The target is a DUF3060 domain-containing protein from Xanthomonadales, possibly just one domain of it, and the binder is a 112-residue nanobody.

Target sequence: MTRNLFLCLPLLALSACAQQQAPAGGEPAAGTPAPAAAPAATAPPAAAAPSAPTAATAPASAAQAGGENGERATLMVTSTAGTIDCDGHNLDIVGSGAKLVLRGQCATVALLGDNGSLQIEHADGVRVVGNNAQVVMTSDTKEVELFGRHGNLQMRRIDTLTVTGNENQLRATSLGAVTLQGDKNELTQQSGTAKVQDYGRDNRIAGN

Starting nanobody: EVQLVESGGGLVQAGGSLRLSCVASGITLSVYFVAWYRQPPGNERDWVATIYRRHPVYADSVKGRFTVSRDNAKNTLYLQMNSLEPEDTATYYCWDKKSNIWGQGTLVTVSS

Predicted complex (target, then binder):
Amino acid sequence: MTRNLFLCLPLLALSACAQQQAPAGGEPAAGTPAPAAAPAATAPPAAAAPSAPTAATAPASAAQAGGENGERATLMVTSTAGTIDCDGHNLDIVGSGAKLVLRGQCATVALLGDNGSLQIEHADGVRVVGNNAQVVMTSDTKEVELFGRHGNLQMRRIDTLTVTGNENQLRATSLGAVTLQGDKNELTQQSGTAKVQDYGRDNRIAGN
Amino acid sequence: EVQLVESGGGLVQAGGSLRLSCVASGITLSVYFVAWYRQPPGNERDWVATIYRRHPVYADSVKGRFTVSRDNAKNTLYLQMNSLEPEDTATYYCWDKKSNIWGQGTLVTVSS
Repeated sequence: MTRNLFLCLPLLALSACAQQQAPAGGEPAAGTPAPAAAPAATAPPAAAAPSAPTAATAPASAAQAGGENGERATLMVTSTAGTIDCDGHNLDIVGSGAKLVLRGQCATVALLGDNGSLQIEHADGVRVVGNNAQVVMTSDTKEVELFGRHGNLQMRRIDTLTVTGNENQLRATSLGAVTLQGDKNELTQQSGTAKVQDYGRDNRIAGN
Repeated sequence: EVQLVESGGGLVQAGGSLRLSCVASGITLSVYFVAWYRQPPGNERDWVATIYRRHPVYADSVKGRFTVSRDNAKNTLYLQMNSLEPEDTATYYCWDKKSNIWGQGTLVTVSS
């Protein structure tokens, strides 16, 4: 702990003053910018590669499931702007700063990058991993999961809401089951009686 | 006992590098959703990087400097942190969706 303050001492003239500060320090002086301690780990190789095509070129690897199909196809979206027709697919939105309009019926929409802004017509579920998301949805949805911080969501009915992140603001026409594990989240519903399990701190749930 | 244990933190000068590890025991890390978060002193936890369906995703503040990866045989998640800045000072936690548990954290301090 500790901000300490010591001392001043001069006789030894020295050390003194500047010194007591925590070893927070790197050393202030050597000024050696580090001998690069390691060859920089290069940025992740372009493997994070953004070259995934946008929308329309997504391989329509239709659901790969046989028979009664276990899993819907997933489109990886790297574009930062535009309109995407979901066509029943899951969408994994990877690009940061994406500003997208999602049309049609989506399965699960996962917003993975920061600062995304989505307008969604229909989705079975929405997952927000990145921070500072803005989501507007014009229909009811079954599941919403918020893992990021500072999200701002305007939703219709949500059957199940889980909030692990912090400082999110969500307005809904109604909320079914709500689980809060993060802090300082603000949820507002226009009507209904949300069933809330709040394991976090400083969360607020209001109805009008 | 189910645990996630982070290690690799320490004190480093700005511009330096560190590699964090998170080893899971008692459970296998989720194959599709694992993440690193960090909590700066006096602030809430904040997202850093995720592997979601094998796709690594990064918060803008660390993109290009940090790399998340995993080794399934060792049940371990890694975070390689390069070009560290004082703003990266925080306790770093790993998180696994399958178990929904957090580790105890490893402290990273970056001095300028």

The site is a surface of strands and loops. The target's Leu112, Val129 and Phe147 offer hydrophobic packing, surrounded by polar residues such as Asp92, Arg127, Asn131 and Glu145. The nanobody meets it with all three CDRs and part of its framework. Numbering runs sequentially along each chain, without an antibody scheme.

All the structures and binding outcomes here are computational predictions, and none has been measured. We compare each candidate with the parent, the best design up to that point.

## Trp95 to Gly

We begin in the binder's CDR3, changing Trp95 to Gly. The tryptophan packs against the target's Phe147. The calculation strongly disfavors this candidate and cannot place it reliably on the target. Glycine probably both removes a broad aromatic contact and loosens the base of the loop. We keep the parent.

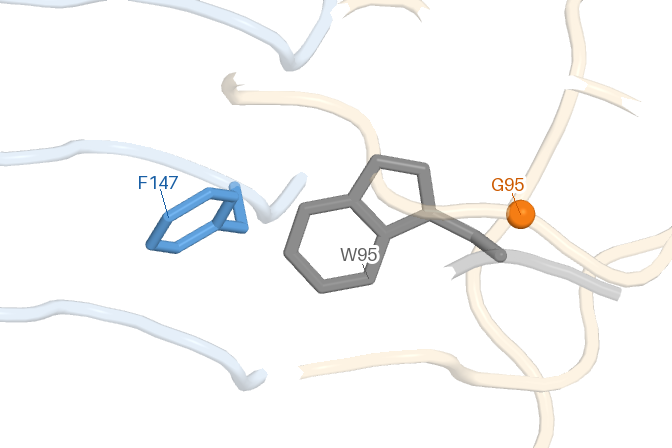
Trp95 to Gly near Phe147, overlaid on the parent's pose, with the old side chain gray, the new one orange and target residues blue. Here and below, any dashes link polar atoms that lie close in one sampled model; the text counts only contacts that most of the models share.

## Lys97 to Tyr

Also in CDR3, we change Lys97 to Tyr. The lysine forms a salt bridge with the target's Glu145 and rests on Phe147, close to the like-charged Arg127.

This substitution is favored and gives us a new parent. Tyrosine hydrogen-bonds to Glu145 and packs on both Glu145 and Phe147. The pose shifts, and the binder's Tyr32 gains a hydrogen bond to Arg127. A neutral, polar ring probably suits this spot because it engages the acid without repelling the arginine.

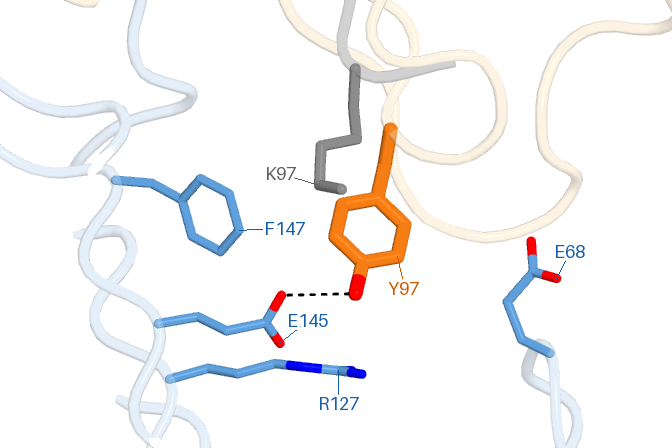
Lys97 to Tyr, with the target's Glu68, Arg127, Glu145 and Phe147.

## Tyr97 to Leu

Now we change Tyr97 to Leu, replacing that ring and its hydrogen bond to the target's Glu145. The candidate is disfavored, so tyrosine stays. Leucine still packs on Glu145 and Phe147, but its side chain cannot hydrogen-bond. As the pose shifts, the binder also loses hydrogen bonds from Tyr32 to Arg127 and from Asp60 to Asp114. Hydrophobic packing alone seems insufficient here.

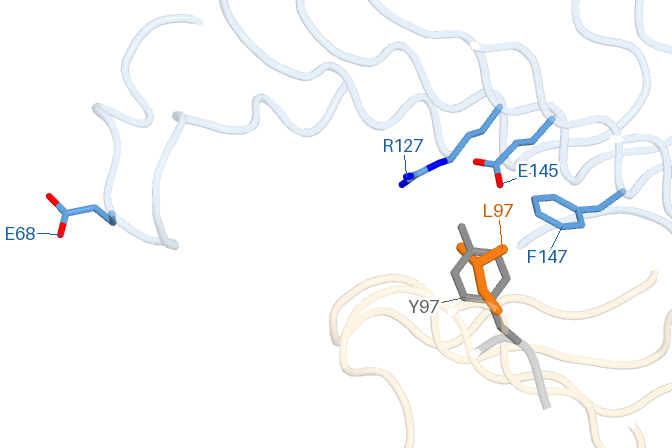
Tyr97 to Leu, with the target's Glu68, Arg127, Glu145 and Phe147.

## Lys98 to His

Next door, we change Lys98 to His, at a position with no steady target contact. The calculation is indifferent, and the parent stands. Histidine only grazes the target's Ser51. The pose shifts and the binder's Tyr32 loses its hydrogen bond to Arg127, suggesting that this bond contributes little.

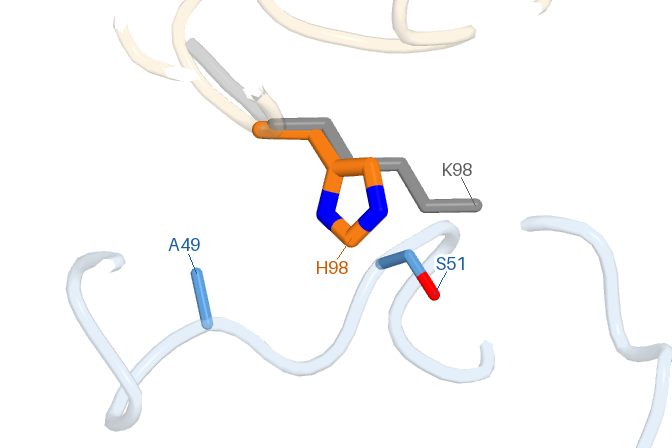
Lys98 to His near the target's Ala49 and Ser51, with the parent overlaid on the new pose.

## Val31 to Pro

In CDR1, we change Val31 to Pro. The valine has no consistent contact with the target.

The calculation favors this candidate, which becomes the parent. Proline makes no steady contact either, but the pose adjusts and adds packing elsewhere: the binder's Glu44 on Asn166, Asp46 on Arg149 and Arg53 on Thr74. Proline restricts the backbone, so it may help indirectly by shaping the loop.

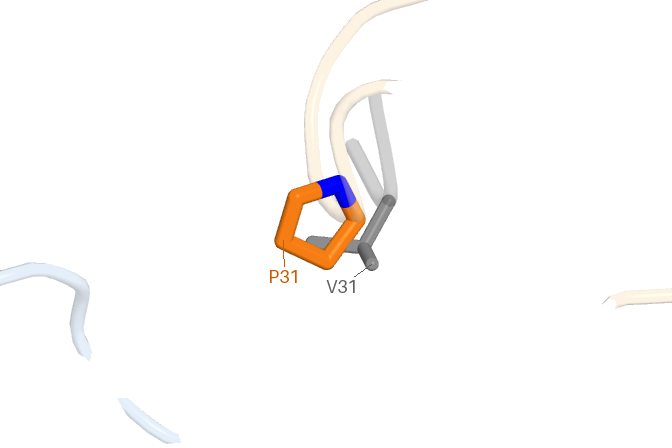
Val31 to Pro, with no target residue near enough to draw.

## Phe33 to Val and Arg53 to Leu

Here we combine Phe33 to Val in CDR1 with Arg53 to Leu in CDR2. The phenylalanine packs on the target's Val129 and Phe147, while the arginine lies against Thr74 and forms a salt bridge with Asp92.

The pair is strongly disfavored and dropped. No reliable pose emerges. Lost aromatic packing and a lost charge pair are both plausible causes, and this candidate cannot separate them.

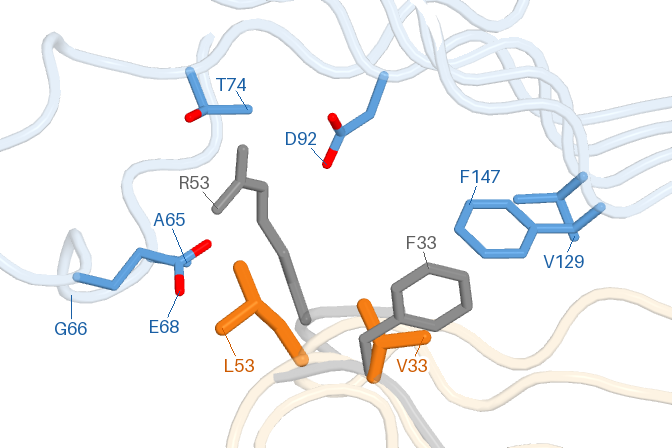
Phe33 to Val and Arg53 to Leu, overlaid on the parent's pose, with target residues including Thr74, Asp92, Val129 and Phe147.

## Thr50 to Trp and Arg53 to Ile

Within CDR2, we change Thr50 to Trp and Arg53 to Ile. The threonine sits against the target's Val129, and the arginine pairs with Asp92. This candidate is heavily disfavored, with no dependable pose, and we set it aside. Tryptophan may be too bulky for threonine's space, and isoleucine cannot form a salt bridge. Either could be responsible.

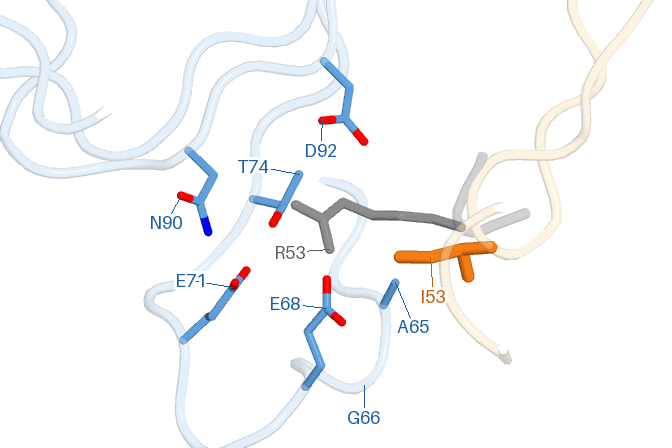
Arg53 to Ile, overlaid on the parent's pose, with target residues including Thr74, Asn90 and Asp92.

## Tyr32 to Ile

Back in CDR1, we change Tyr32 to Ile. In this parent, the tyrosine packs on the target's Glu68 and hydrogen-bonds to it. The calculation disfavors the substitution, so we leave it behind. Isoleucine merely brushes Arg127, and the pose shifts. A branched, nonpolar side chain may be a poor fit beside these charged residues.

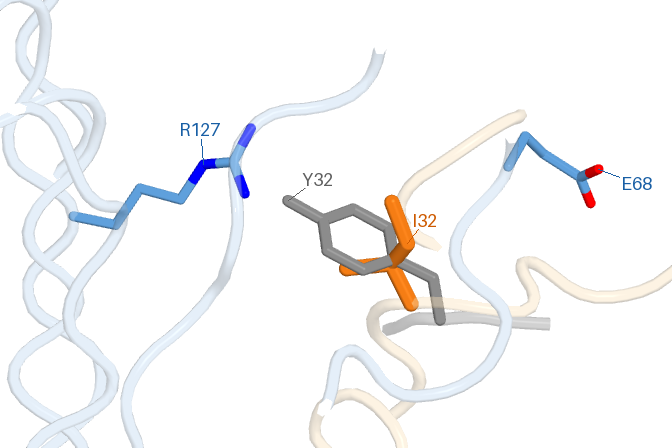
Tyr32 to Ile, with the target's Glu68 and Arg127.

## Thr28 to Ile

We next change Thr28 to Ile, at a CDR1 position without steady target contact. This is disfavored, and threonine remains. Isoleucine finds no partner either, while a shift in pose costs the binder the packing of Asp46 on Arg149 and Arg53 on Thr74. The contacts do not explain how the effect travels that far.

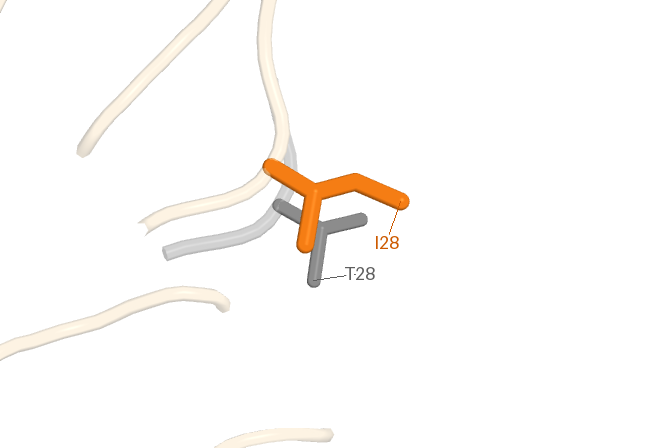
Thr28 to Ile, with no target residue within drawing range.

## Ala59 to His

In CDR2, we change Ala59 to His. The alanine lightly touches the target's Asp114.

The candidate is strongly disfavored and is not kept. Histidine gains a hydrogen bond to the target's Asn131, but the pose shifts, and the binder's Asp46 loses both its own bond to Asn131 and its packing on Arg149. The larger side chain appears to displace a useful framework contact.

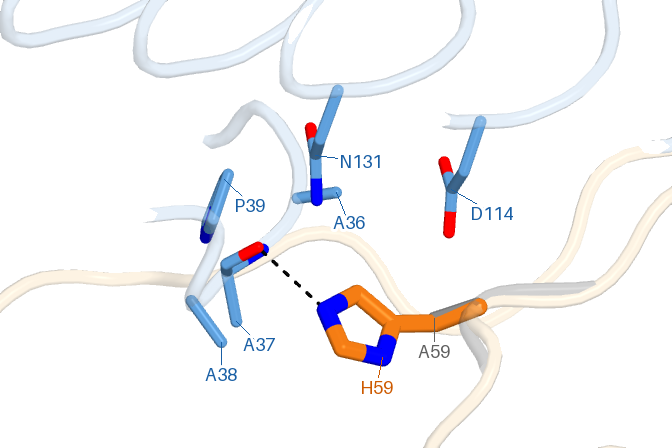
Ala59 to His, with the parent overlaid on the new pose and target residues including Asp114 and Asn131.

## Tyr58 to Thr

One position earlier, we change Tyr58 to Thr. This tyrosine also just skims the target's Asp114. The calculation shows no real preference, so the parent is retained. The pose shifts and threonine makes no steady contact, suggesting that the ring adds little to the interface.

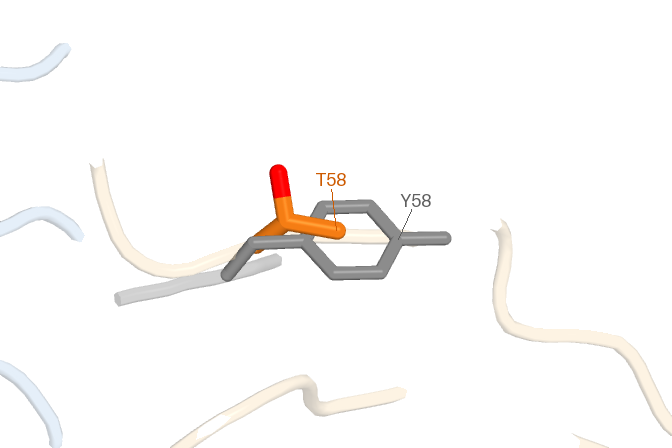
Tyr58 to Thr, with no target residue close enough to show.

## Arg53 to Leu

Now we change Arg53 to Leu by itself, replacing the side chain that packs on the target's Thr74 and pairs with Asp92.

Even alone, it is strongly disfavored, and arginine stays. Leucine scarcely reaches Glu68 and Asp92. The pose shifts, and the binder loses the contacts of Glu44 with Asn166, Asp46 with Asn131 and Tyr97 with Arg127. The salt bridge probably helps align the whole nanobody, and losing it could be enough to explain both earlier double substitutions.

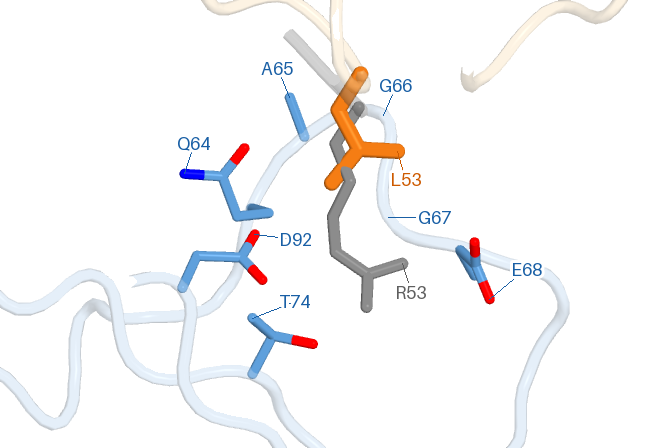
Arg53 to Leu, with target residues including Glu68, Thr74 and Asp92.

## Tyr32 to Asn and His55 to Ala

We combine Tyr32 to Asn in CDR1 with His55 to Ala in CDR2. The tyrosine contacts the target's Glu68. The histidine packs on Met76, Asp92 and Val94, and hydrogen-bonds to Asp92.

The calculation favors the pair, and both pass into the new parent. Yet asparagine makes no steady contact, and alanine only grazes Met76 and Val94. Smaller side chains may let the binder settle into its shifted pose, but the contacts do not explain the gain, and we cannot credit either substitution alone.

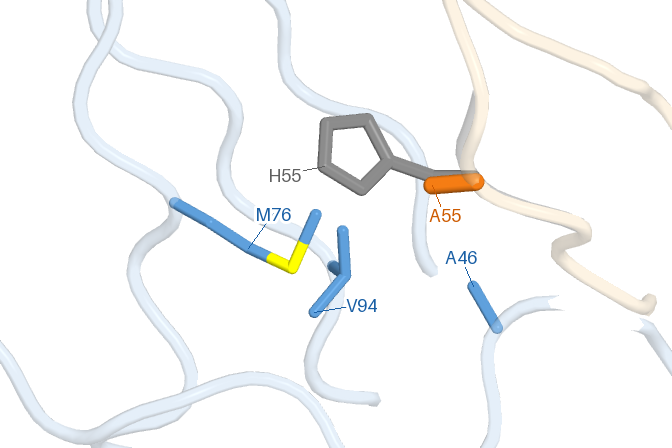
His55 to Ala near the target's Ala46, Met76 and Val94, with the parent overlaid on the new pose.

## Arg54 to Glu

Changing Arg54 to Glu reverses a CDR2 charge that has no steady target partner. The candidate is neither favored nor disfavored, and we keep the parent. Glutamate also lacks a partner, although the pose shifts and the binder's Asn32 picks up a hydrogen bond to Glu68. Charge seems to matter little here, unlike at neighboring position 53.

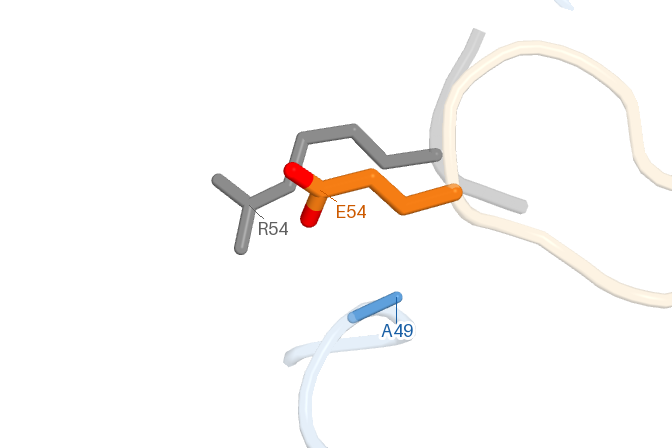
Arg54 to Glu, with the target's Ala49.

## Arg54 to Ser and Tyr97 to Lys

Next we pair Arg54 to Ser with Tyr97 to Lys. The arginine has no steady contact, whereas the tyrosine now hydrogen-bonds to the target's Arg127 and Glu145 and packs on Glu145 and Phe147.

The calculation strongly disfavors this candidate, and we discard it. The binder takes a different pose, with serine against the target's Pro44. Lysine restores the Glu145 salt bridge but again sits near Arg127. Given the earlier results at both positions, lysine is the likelier cause, though it is not isolated here.

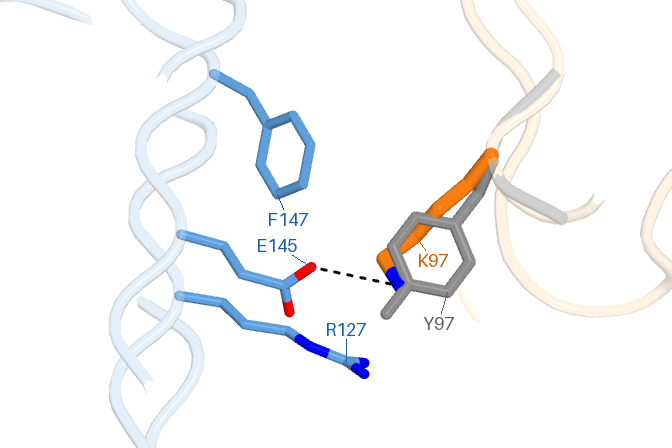
Tyr97 to Lys near the target's Arg127, Glu145 and Phe147, with the parent overlaid on the new pose.

## Asn32 to Tyr and Tyr97 to Lys

Changing Asn32 to Tyr and Tyr97 to Lys restores two starting residues. The asparagine has no steady contact, while Tyr97 bridges the target's Arg127 and Glu145.

This pair is also strongly disfavored, leaving the parent in place. In the shifted pose, Tyr32 only brushes Glu68 and Arg127. Lysine pairs with Glu145 but lies near Arg127 and does not pack on Phe147. That fits a preference for tyrosine at 97, although position 32 may contribute.

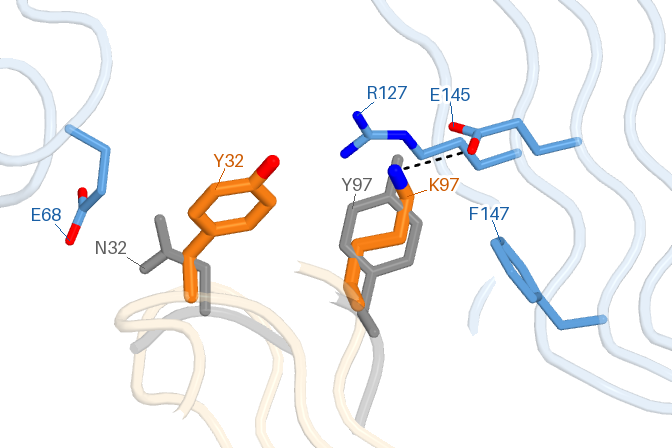
Asn32 to Tyr and Tyr97 to Lys, with the target's Glu68, Arg127, Glu145 and Phe147.

## Phe33 to Val and Arg53 to Phe

We combine Phe33 to Val with Arg53 to Phe. The original residues cover the target's Val129 and Phe147, and Thr74 and Asp92, respectively. The result is heavily disfavored and is not adopted. The calculation finds no trustworthy pose. An aromatic ring cannot replace arginine's charge, which may suffice to explain this, so the cost of Val33 alone remains unknown.

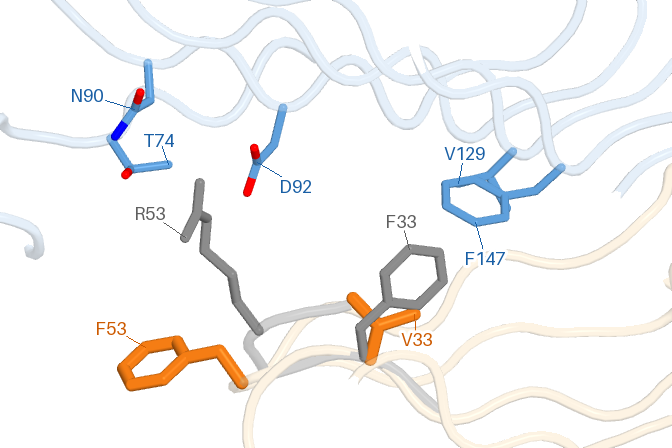
Phe33 to Val and Arg53 to Phe, overlaid on the parent's pose, with the target's Thr74, Asn90, Asp92, Val129 and Phe147.

## What this target wants

The best design carries Val31 to Pro, Tyr32 to Asn, His55 to Ala and Lys97 to Tyr. The calculation strongly favors it over the start and models its interface with confidence.

Final nanobody: EVQLVESGGGLVQAGGSLRLSCVASGITLSPNFVAWYRQPPGNERDWVATIYRRAPVYADSVKGRFTVSRDNAKNTLYLQMNSLEPEDTATYYCWDYKSNIWGQGTLVTVSS

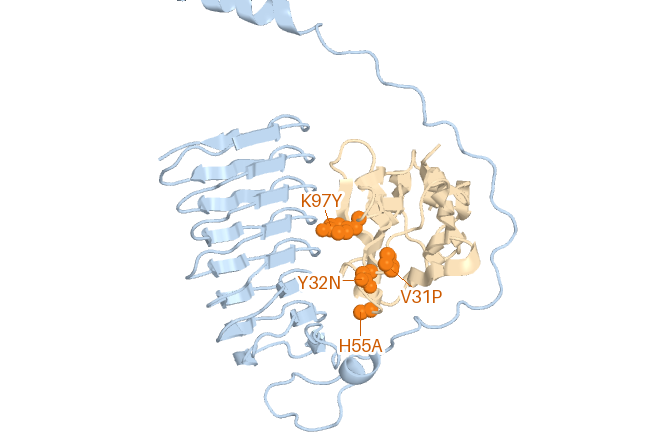
The final complex, with the target pale blue, the binder pale orange and side chains that differ from the start as orange spheres.

The predictions favor aromatic cover for the target's Phe147, supplied by the binder's Trp95, Tyr97 and Phe33. At 97, they prefer a neutral ring with a hydroxyl that can engage both Arg127 and Glu145. At 53, they favor a long, positive side chain reaching the target's Asp92.

Around these, the binder's Trp47, Thr50, Tyr52 and Val57 cover the patch around Leu112 and Val129. Its polar framework residues add Glu44's salt bridge with Lys184, Asp46's hydrogen bond to Asn131 and Asp60's bonds to Ser96 and Asn115. None of these positions is varied alone, so their importance is inferred from the model.

Proline at 31 is favored, as are Asn32 and Ala55 together, despite little direct contact. Positions 54, 58 and 98 tolerate the single substitutions tried. The predictions argue against glycine at 95, lysine or leucine at 97, nonpolar residues at 53, isoleucine at 28 or 32, and bulk at 59, where a new hydrogen bond comes at the expense of an existing one.